Editing a minibinder against a ribonuclease P protein

The target is the ribonuclease P protein component from Saprospiraceae, possibly one domain of it: MKRPFSFPKSQRLKNPLSISILFQSGDNVFSYPVKMVFSFEADPVCHPSFKAAVSVPKKSFKKAVDRNRLKRHMREAIRLNQSLIPVREGHTLRFIIIYAAREVLPAQQIHKAVRYLFEKLNKDEN

The starting design is a 63-residue minibinder: HEEREERREEIEEVLEDLVEEEMEDFREELRERGISPEIARELEKAYREYLREFYREVIKAFQ

Predicted starting complex, target first:
Amino acid sequence: MKRPFSFPKSQRLKNPLSISILFQSGDNVFSYPVKMVFSFEADPVCHPSFKAAVSVPKKSFKKAVDRNRLKRHMREAIRLNQSLIPVREGHTLRFIIIYAAREVLPAQQIHKAVRYLFEKLNKDEN
Amino acid sequence: HEEREERREEIEEVLEDLVEEEMEDFREELRERGISPEIARELEKAYREYLREFYREVIKAFQ
């Protein structure tokens, strides 16, 4: 049975130009076993408040079943913890969470790491 | 030099994941519409190539 994508299409970061810009000029935060590349971008509509993507490198995991399981856990972690994502008036947060470990780790550990990443956004005193 | 190559590899990995996600949605749409497996296979091949070409062109234009 196919699982549907875990959050609405409007919240999915899919624009390849946006992806490229994030890697060029975005900020990075690490929390084993994941990292996040992110940027708050000016957006007068400010809806949705965030757009997200997840990624699991093929060079780290050759089996598609492992990559899909990890992506599912990462998407679930985002969905269940999205209330921690700050809303900045006039902006949309764009981010990518990338799995950075070389082993399949438990979902609970992935959820904890994602919560940490989002808490760091609330404390971004740049 | 090597930092630029690693960044490019990361971008390409993310874009490939986006293609796979879009293809999952596309397959489900074909299934819901009752498209035969033979026709679905051809539509999937065409759509996947379209997505990859589109992403390549966007990346080239930005580089």

The site has a greasy patch around target P16, I19 and F23, beside a basic stretch that includes target R12, K14, K58, K71 and R75. The binder's first helix runs along both, while its second helix and tail lie near target P16 and L17.

Nothing here is measured: the structures are computed, and each effect on binding reflects how a structure prediction model judges the interface. Every trial edits the parent sequence, the best design so far. Residues belong to the binder unless identified as the target's.

Trial 1 makes I11V, E16L, D25E and F54L. I11 and F54 rest against target F23 and P16, while E16 and D25 form salt bridges with target K58 and R12. How does the interface respond?

Prediction: It ranks about the same, and the parent sequence stays. V11 still meets target F23 and E25 adds a bridge to target K14, but L16 and L54 have no lasting contact. Gains and losses may cancel, or these contacts may matter little.

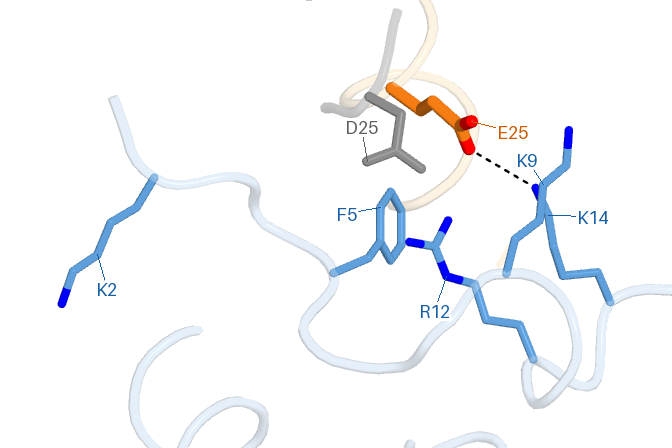
D25E near target R12 and K14, with the old side chain gray, the new one orange and target residues blue. In every panel, a dashed line is a polar contact in that particular model; a bond that most other predictions lack is treated as absent in the text.

Trial 2 combines I11V, L18W and F62N. I11 touches target F23, L18 touches target K14 and I19, and F62 covers target L17, S20, I21 and Q24. What comes of moving the bulk around?

Prediction: The modelled interface holds level, so the edits are dropped. W18 adds target P16 and a hydrogen bond to the target K14 backbone, while N62 has only a hydrogen bond to target S20. The tryptophan may offset the lost phenylalanine.

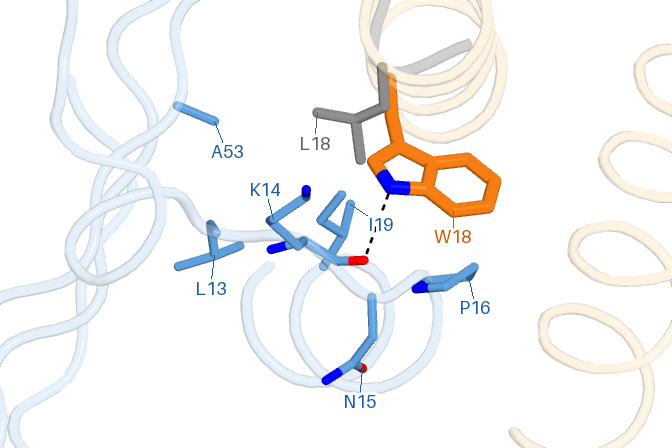
L18W beside target K14, P16 and I19.

Trial 3 is E20D alone. E20 bridges to target K58 and K71. Does the length of this acid matter?

Prediction: There is no appreciable change, and the parent sequence stands. The shorter D20 keeps only target K58, suggesting that its link to target K71 is dispensable, perhaps because D17 also pairs with that lysine.

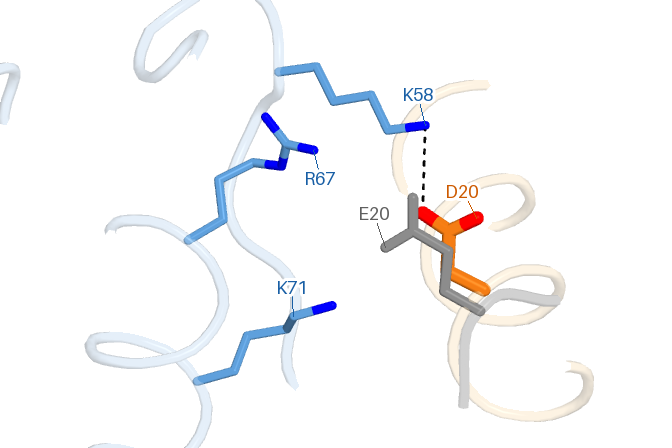
E20D with target K58, R67 and K71.

Trial 4 brings E10W, I11Y, E21M and Y55W. E10 and I11 flank target F23, E10 and E21 bridge to target K35 and R75 respectively, and Y55 touches target P16. What does more hydrophobic surface do?

Prediction: The design ranks lower and is set aside. It has no reliable placement, so new contacts cannot be read. Crowding around target F23 and the removal of acids are both plausible causes.

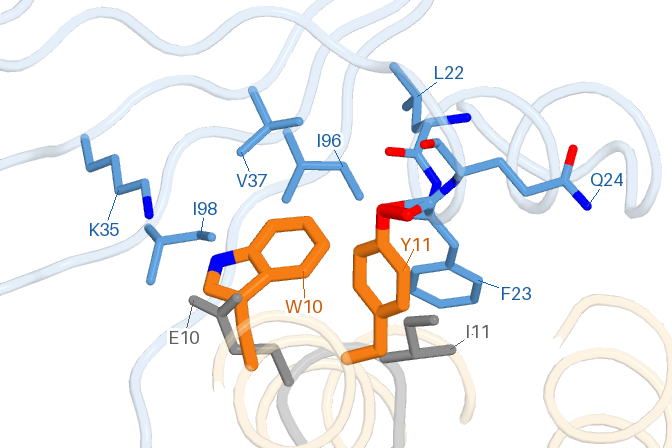
E10W and I11Y around target F23 and K35.

Trial 5 is I11L. The isoleucine touches only target F23. Can the target tell two isomers apart?

Prediction: The modelled interface improves greatly, and this becomes the parent sequence. L11 meets target I19 and S20 as well as F23, and R7 gains a hydrogen bond to the target F23 backbone. Leucine branches farther from the main chain than isoleucine or valine, which probably lets it fill this patch better; it also suits helices.

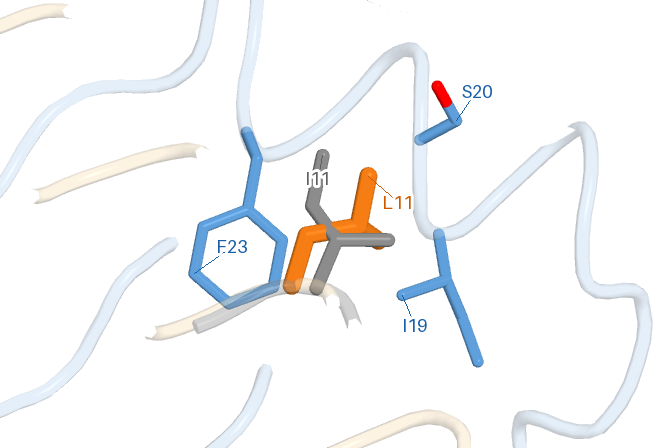
I11L against target I19, S20 and F23.

Trial 6 makes E21D, E24A, D25E and E28W. E21 bridges to target R75, and D25 now to target R3, R12 and K14, while E24 and E28 have no consistent partner. How does this end of the helix take the changes?

Prediction: A gain is predicted, and all four edits carry forward. D21 meets target F5 and bridges to target K71 and R75; E25 pairs with target R3, K9 and R12. A24 touches target P4, and W28 lies along target M1 through P4. Engaging the target's N-terminal tail while keeping acids at 21 and 25 may explain it, though no edit is isolated.

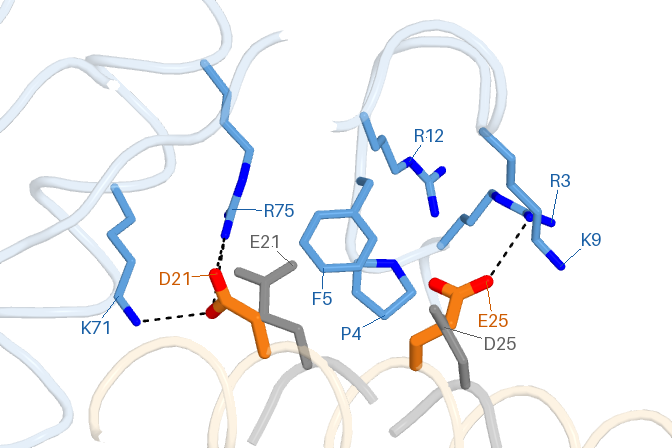
D25E and E21D among target R3, F5, K9, R12, K71 and R75.

Trial 7 is R7M. R7 donates hydrogen bonds to the backbone of target F23 and G26. What happens with a long, uncharged side chain here?

Prediction: The edit is expected to reduce affinity and is discarded. M7 touches target Q24, but its side chain has no donor for backbone carbonyls, the likely source of the loss.

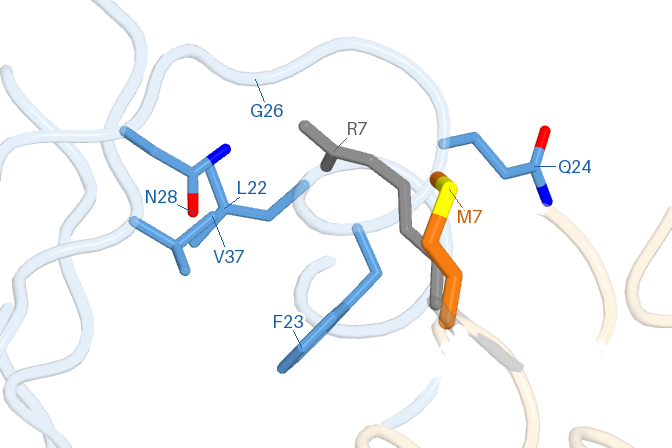
R7M near target F23, Q24 and G26.

Trial 8 joins R7F, L15E, A24T and E25K. R7 bonds to the target backbone, L15 lies against target P16 and I19, A24 meets target P4, and E25 pairs with target R3, K9 and R12. Where does this set rank?

Prediction: Far lower, with no dependable bound arrangement, so the parent sequence stays. Losing the arginine, placing an acid on a greasy patch and facing lysine toward positive charges could each contribute.

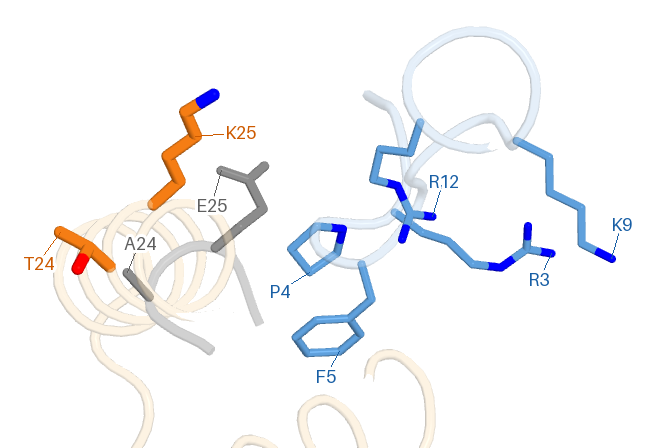
E25K and A24T near target R3, P4, K9 and R12.

Trial 9 makes E13D, E16R and E25F. E13 touches target K59, E16 bridges to target K58, and E25 bridges to target R3, K9 and R12. What follows from reworking these acids?

Prediction: The modelled interface deteriorates, and the edits go no further. D13 only grazes the target, R16 finds no regular partner, and F25 rests against target P4, F5 and R12. That added packing apparently cannot repay the salt bridges lost across the set.

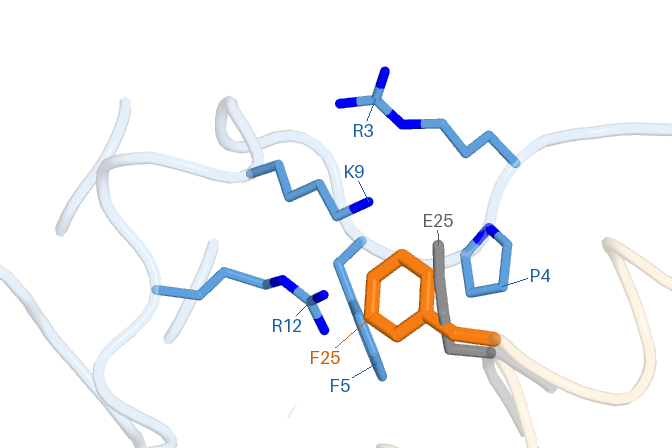
E25F beside target P4, F5 and R12.

Trial 10 introduces V14Y, D21Y, E22D and F62T. V14 sits against target F23, S55 and I98; D21 bridges to target K71 and R75, and E22 to target K14; F62 touches target F23 and Q24. How do these edits fare together?

Prediction: They bring a large predicted loss and are rejected. The binder's position is too uncertain to read contacts. Tyrosine may overfill the space at 14, and at 21 it removes a paired charge.

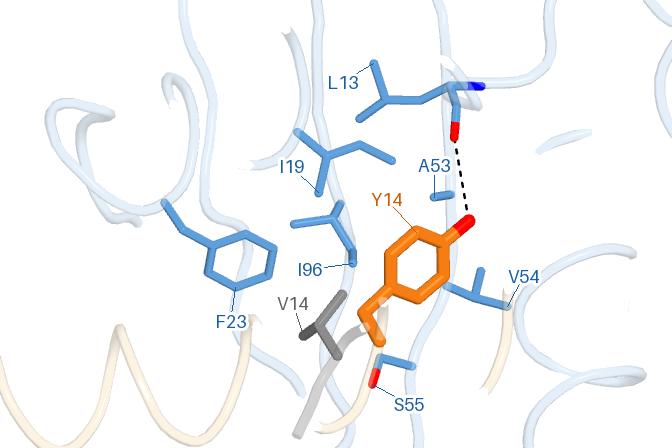
V14Y among target I19, F23, S55 and I96.

Trial 11 combines L15F, I39R and F54E. L15 touches target P16 and I19, F54 touches target P16, and I39 makes no persistent contact. What is the effect of adding one ring and removing another?

Prediction: The design ranks higher and becomes the parent sequence. F15 and E54 keep their predecessors' partners, and R39 stays off the interface. Phenylalanine at 15 may cover the proline more fully, but the contacts do not clearly explain the gain or assign it to one edit.

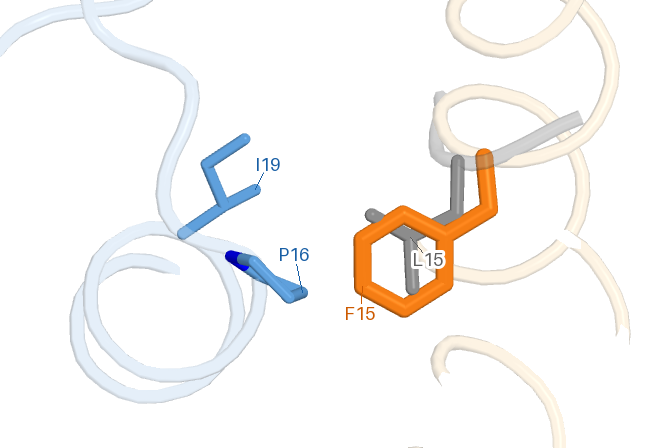
L15F against target P16 and I19.

Trial 12 makes E12A, V14T and D17S. E12 has no regular partner, V14 touches target F23 and I96, and D17 hydrogen-bonds to target S55 and the V56 backbone while bridging to target K71. What do hydroxyls do here?

Prediction: Expected affinity is essentially unchanged, and the parent sequence remains. T14, shaped like valine, keeps its partners and adds target S55. S17 hydrogen-bonds to target V56 and K71, which may compensate for the missing charge.

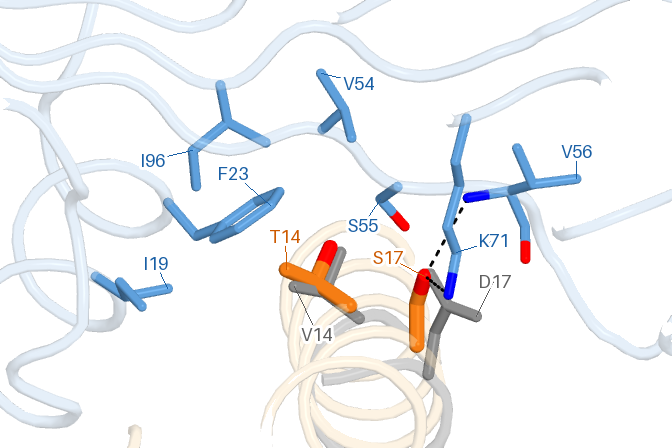
D17S and V14T near target F23, S55, V56, K71 and I96.

Trial 13 brings E13G, V14S and F62R. E13 bridges to target K59, V14 meets target F23 and I96, and F62 meets target F23 and Q24. Which way does the interface move?

Prediction: It deteriorates sharply in the model, and the edits are abandoned. G13 loses the bridge, S14 loses target I96, and R62 only hydrogen-bonds to target Q24. Serine lacks the methyl that threonine retains, and glycine can loosen a helix, so several causes are possible.

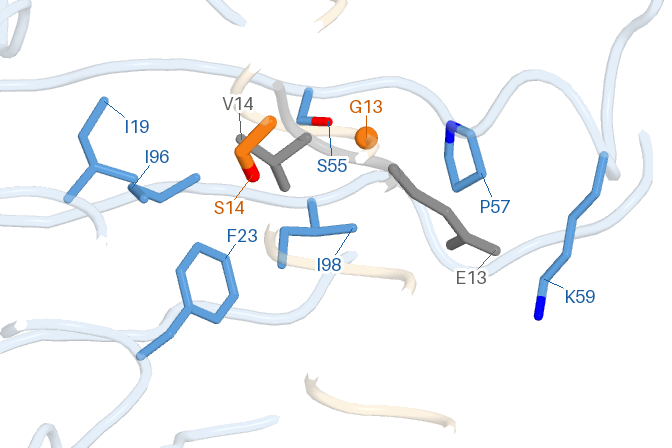
V14S and E13G near target F23, K59 and I96.

Trial 14 tests R7F by itself. R7 hydrogen-bonds to the target F23 backbone. What does a ring do next to that phenylalanine?

Prediction: A large loss is predicted, so R7 stays. F7 merely brushes target F23, apparently giving up the hydrogen bond for almost nothing. This edit may therefore account for part of trial 8.

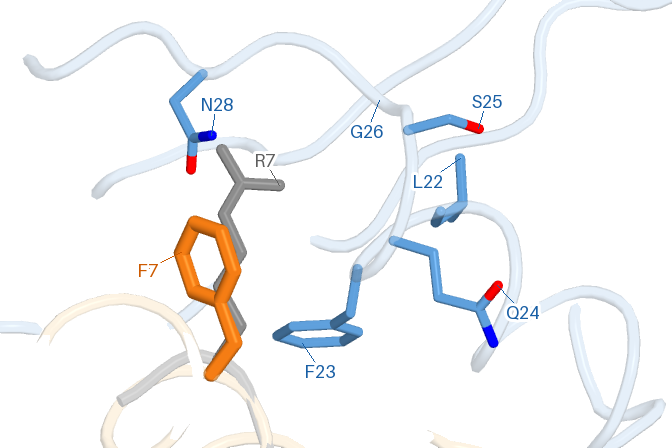
R7F beside target F23 and G26.

Trial 15 is R7W, replacing the same donor to the target F23 backbone. How does a larger ring compare?

Prediction: It ranks far below the parent sequence and is dropped. W7 does contact target F23 and Q24, but makes no backbone hydrogen bond, and E13 loses its packing against target K59. With methionine and phenylalanine, this suggests that arginine's polar tip matters more here than hydrophobic area.

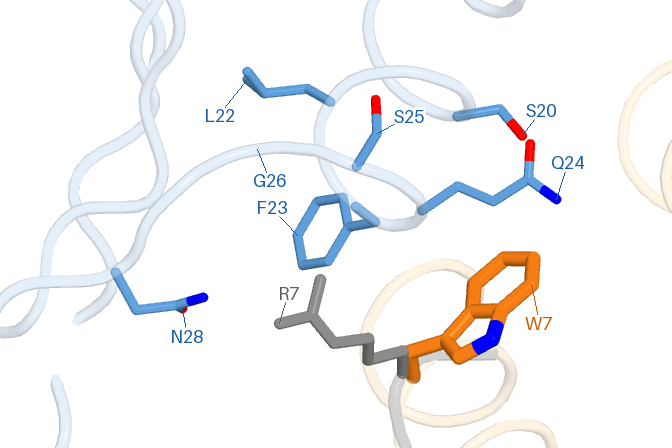
R7W beside target F23 and Q24.

Trial 16 makes D17R, D21E, E29D and F62M. D17 engages target S55, V56 and K71; D21 meets target F5, K71 and R75; E29 bridges to target K9; and F62 touches target F23 and Q24. What results from one charge reversal and three milder swaps?

Prediction: Affinity is expected to fall steeply, and the parent sequence stands. No trustworthy complex emerges. Since neutral serine is tolerated at 17 in trial 12, a long positive side chain beside target K71 is the leading suspect, though it is not tested alone.

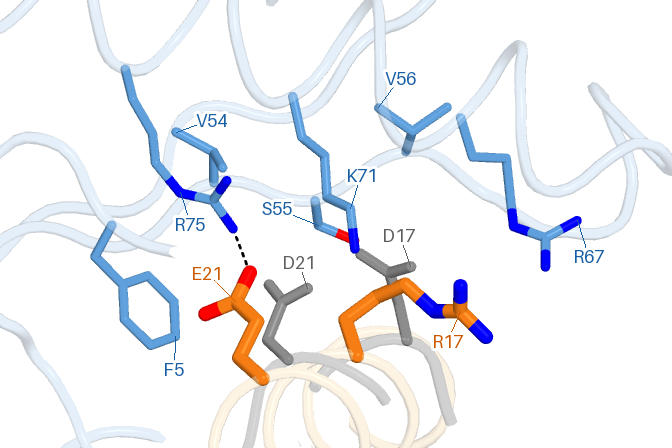
D17R and D21E near target S55, V56, K71 and R75.

Trial 17 combines E20R, D21N and F62E. E20 only skims target K58, D21 bridges to target K71 and R75, and F62 touches target F23 and Q24. What does redistributing charge do?

Prediction: The design ranks much lower and is not kept. R20 sits close to the like charges of target K58, R67 and K71, N21 has hydrogen bonds in place of salt bridges, and E62 scarcely reaches target S20. Repulsion and weaker pairing probably add to the lost aromatic contact.

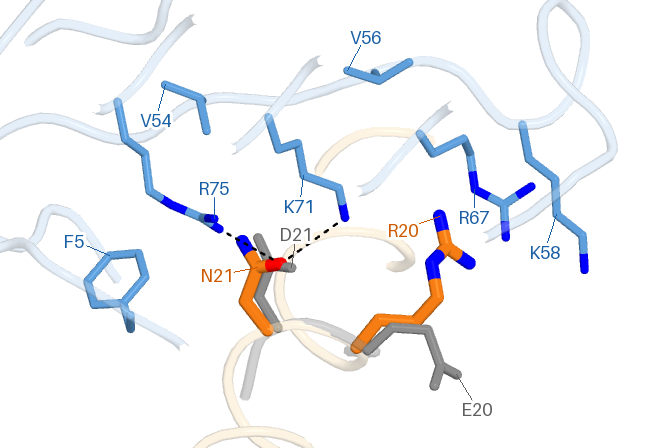
D21N and E20R facing target K58, R67, K71 and R75.

The best design overall comes from trial 11 and carries I11L, L15F, E21D, E24A, D25E, E28W, I39R and F54E. It ranks far above the start, with a confidently predicted interface: HEEREERREELEEVFEDLVEDEMAEFRWELRERGISPERARELEKAYREYLREEYREVIKAFQ

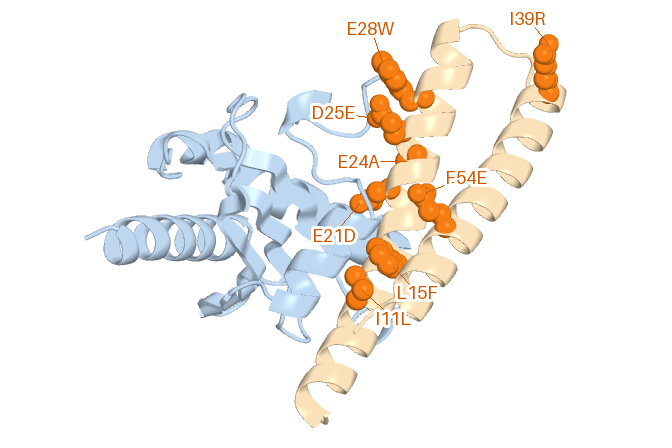
The final complex, with the target pale blue, the binder pale orange and side chains that differ from the start as orange spheres.

What does this target want from a binder? The predictions most clearly favor leucine at 11, against target I19, S20 and F23, and arginine at 7, bonded to the target F23 backbone. These preferences rest on single edits.

With less certainty, they favor a valine-sized residue at 14 and a hydrophobe such as phenylalanine at 15, with Y55, V58 and F62 completing the cover of the greasy patch. Along the basic stretch they favor acids at 13, 21, 22 and 25, and aspartate or a small hydrogen-bonding residue at 17. Alanine at 24 and tryptophan at 28 suit the target's N-terminal tail in the model.

The predictions argue against hydrophobic replacements for R7. From grouped edits, they also caution against positive charges at 16, 17, 20 or 25, large rings at 10, 11 or 14, and stripping away the acids that face the target's lysines and arginines.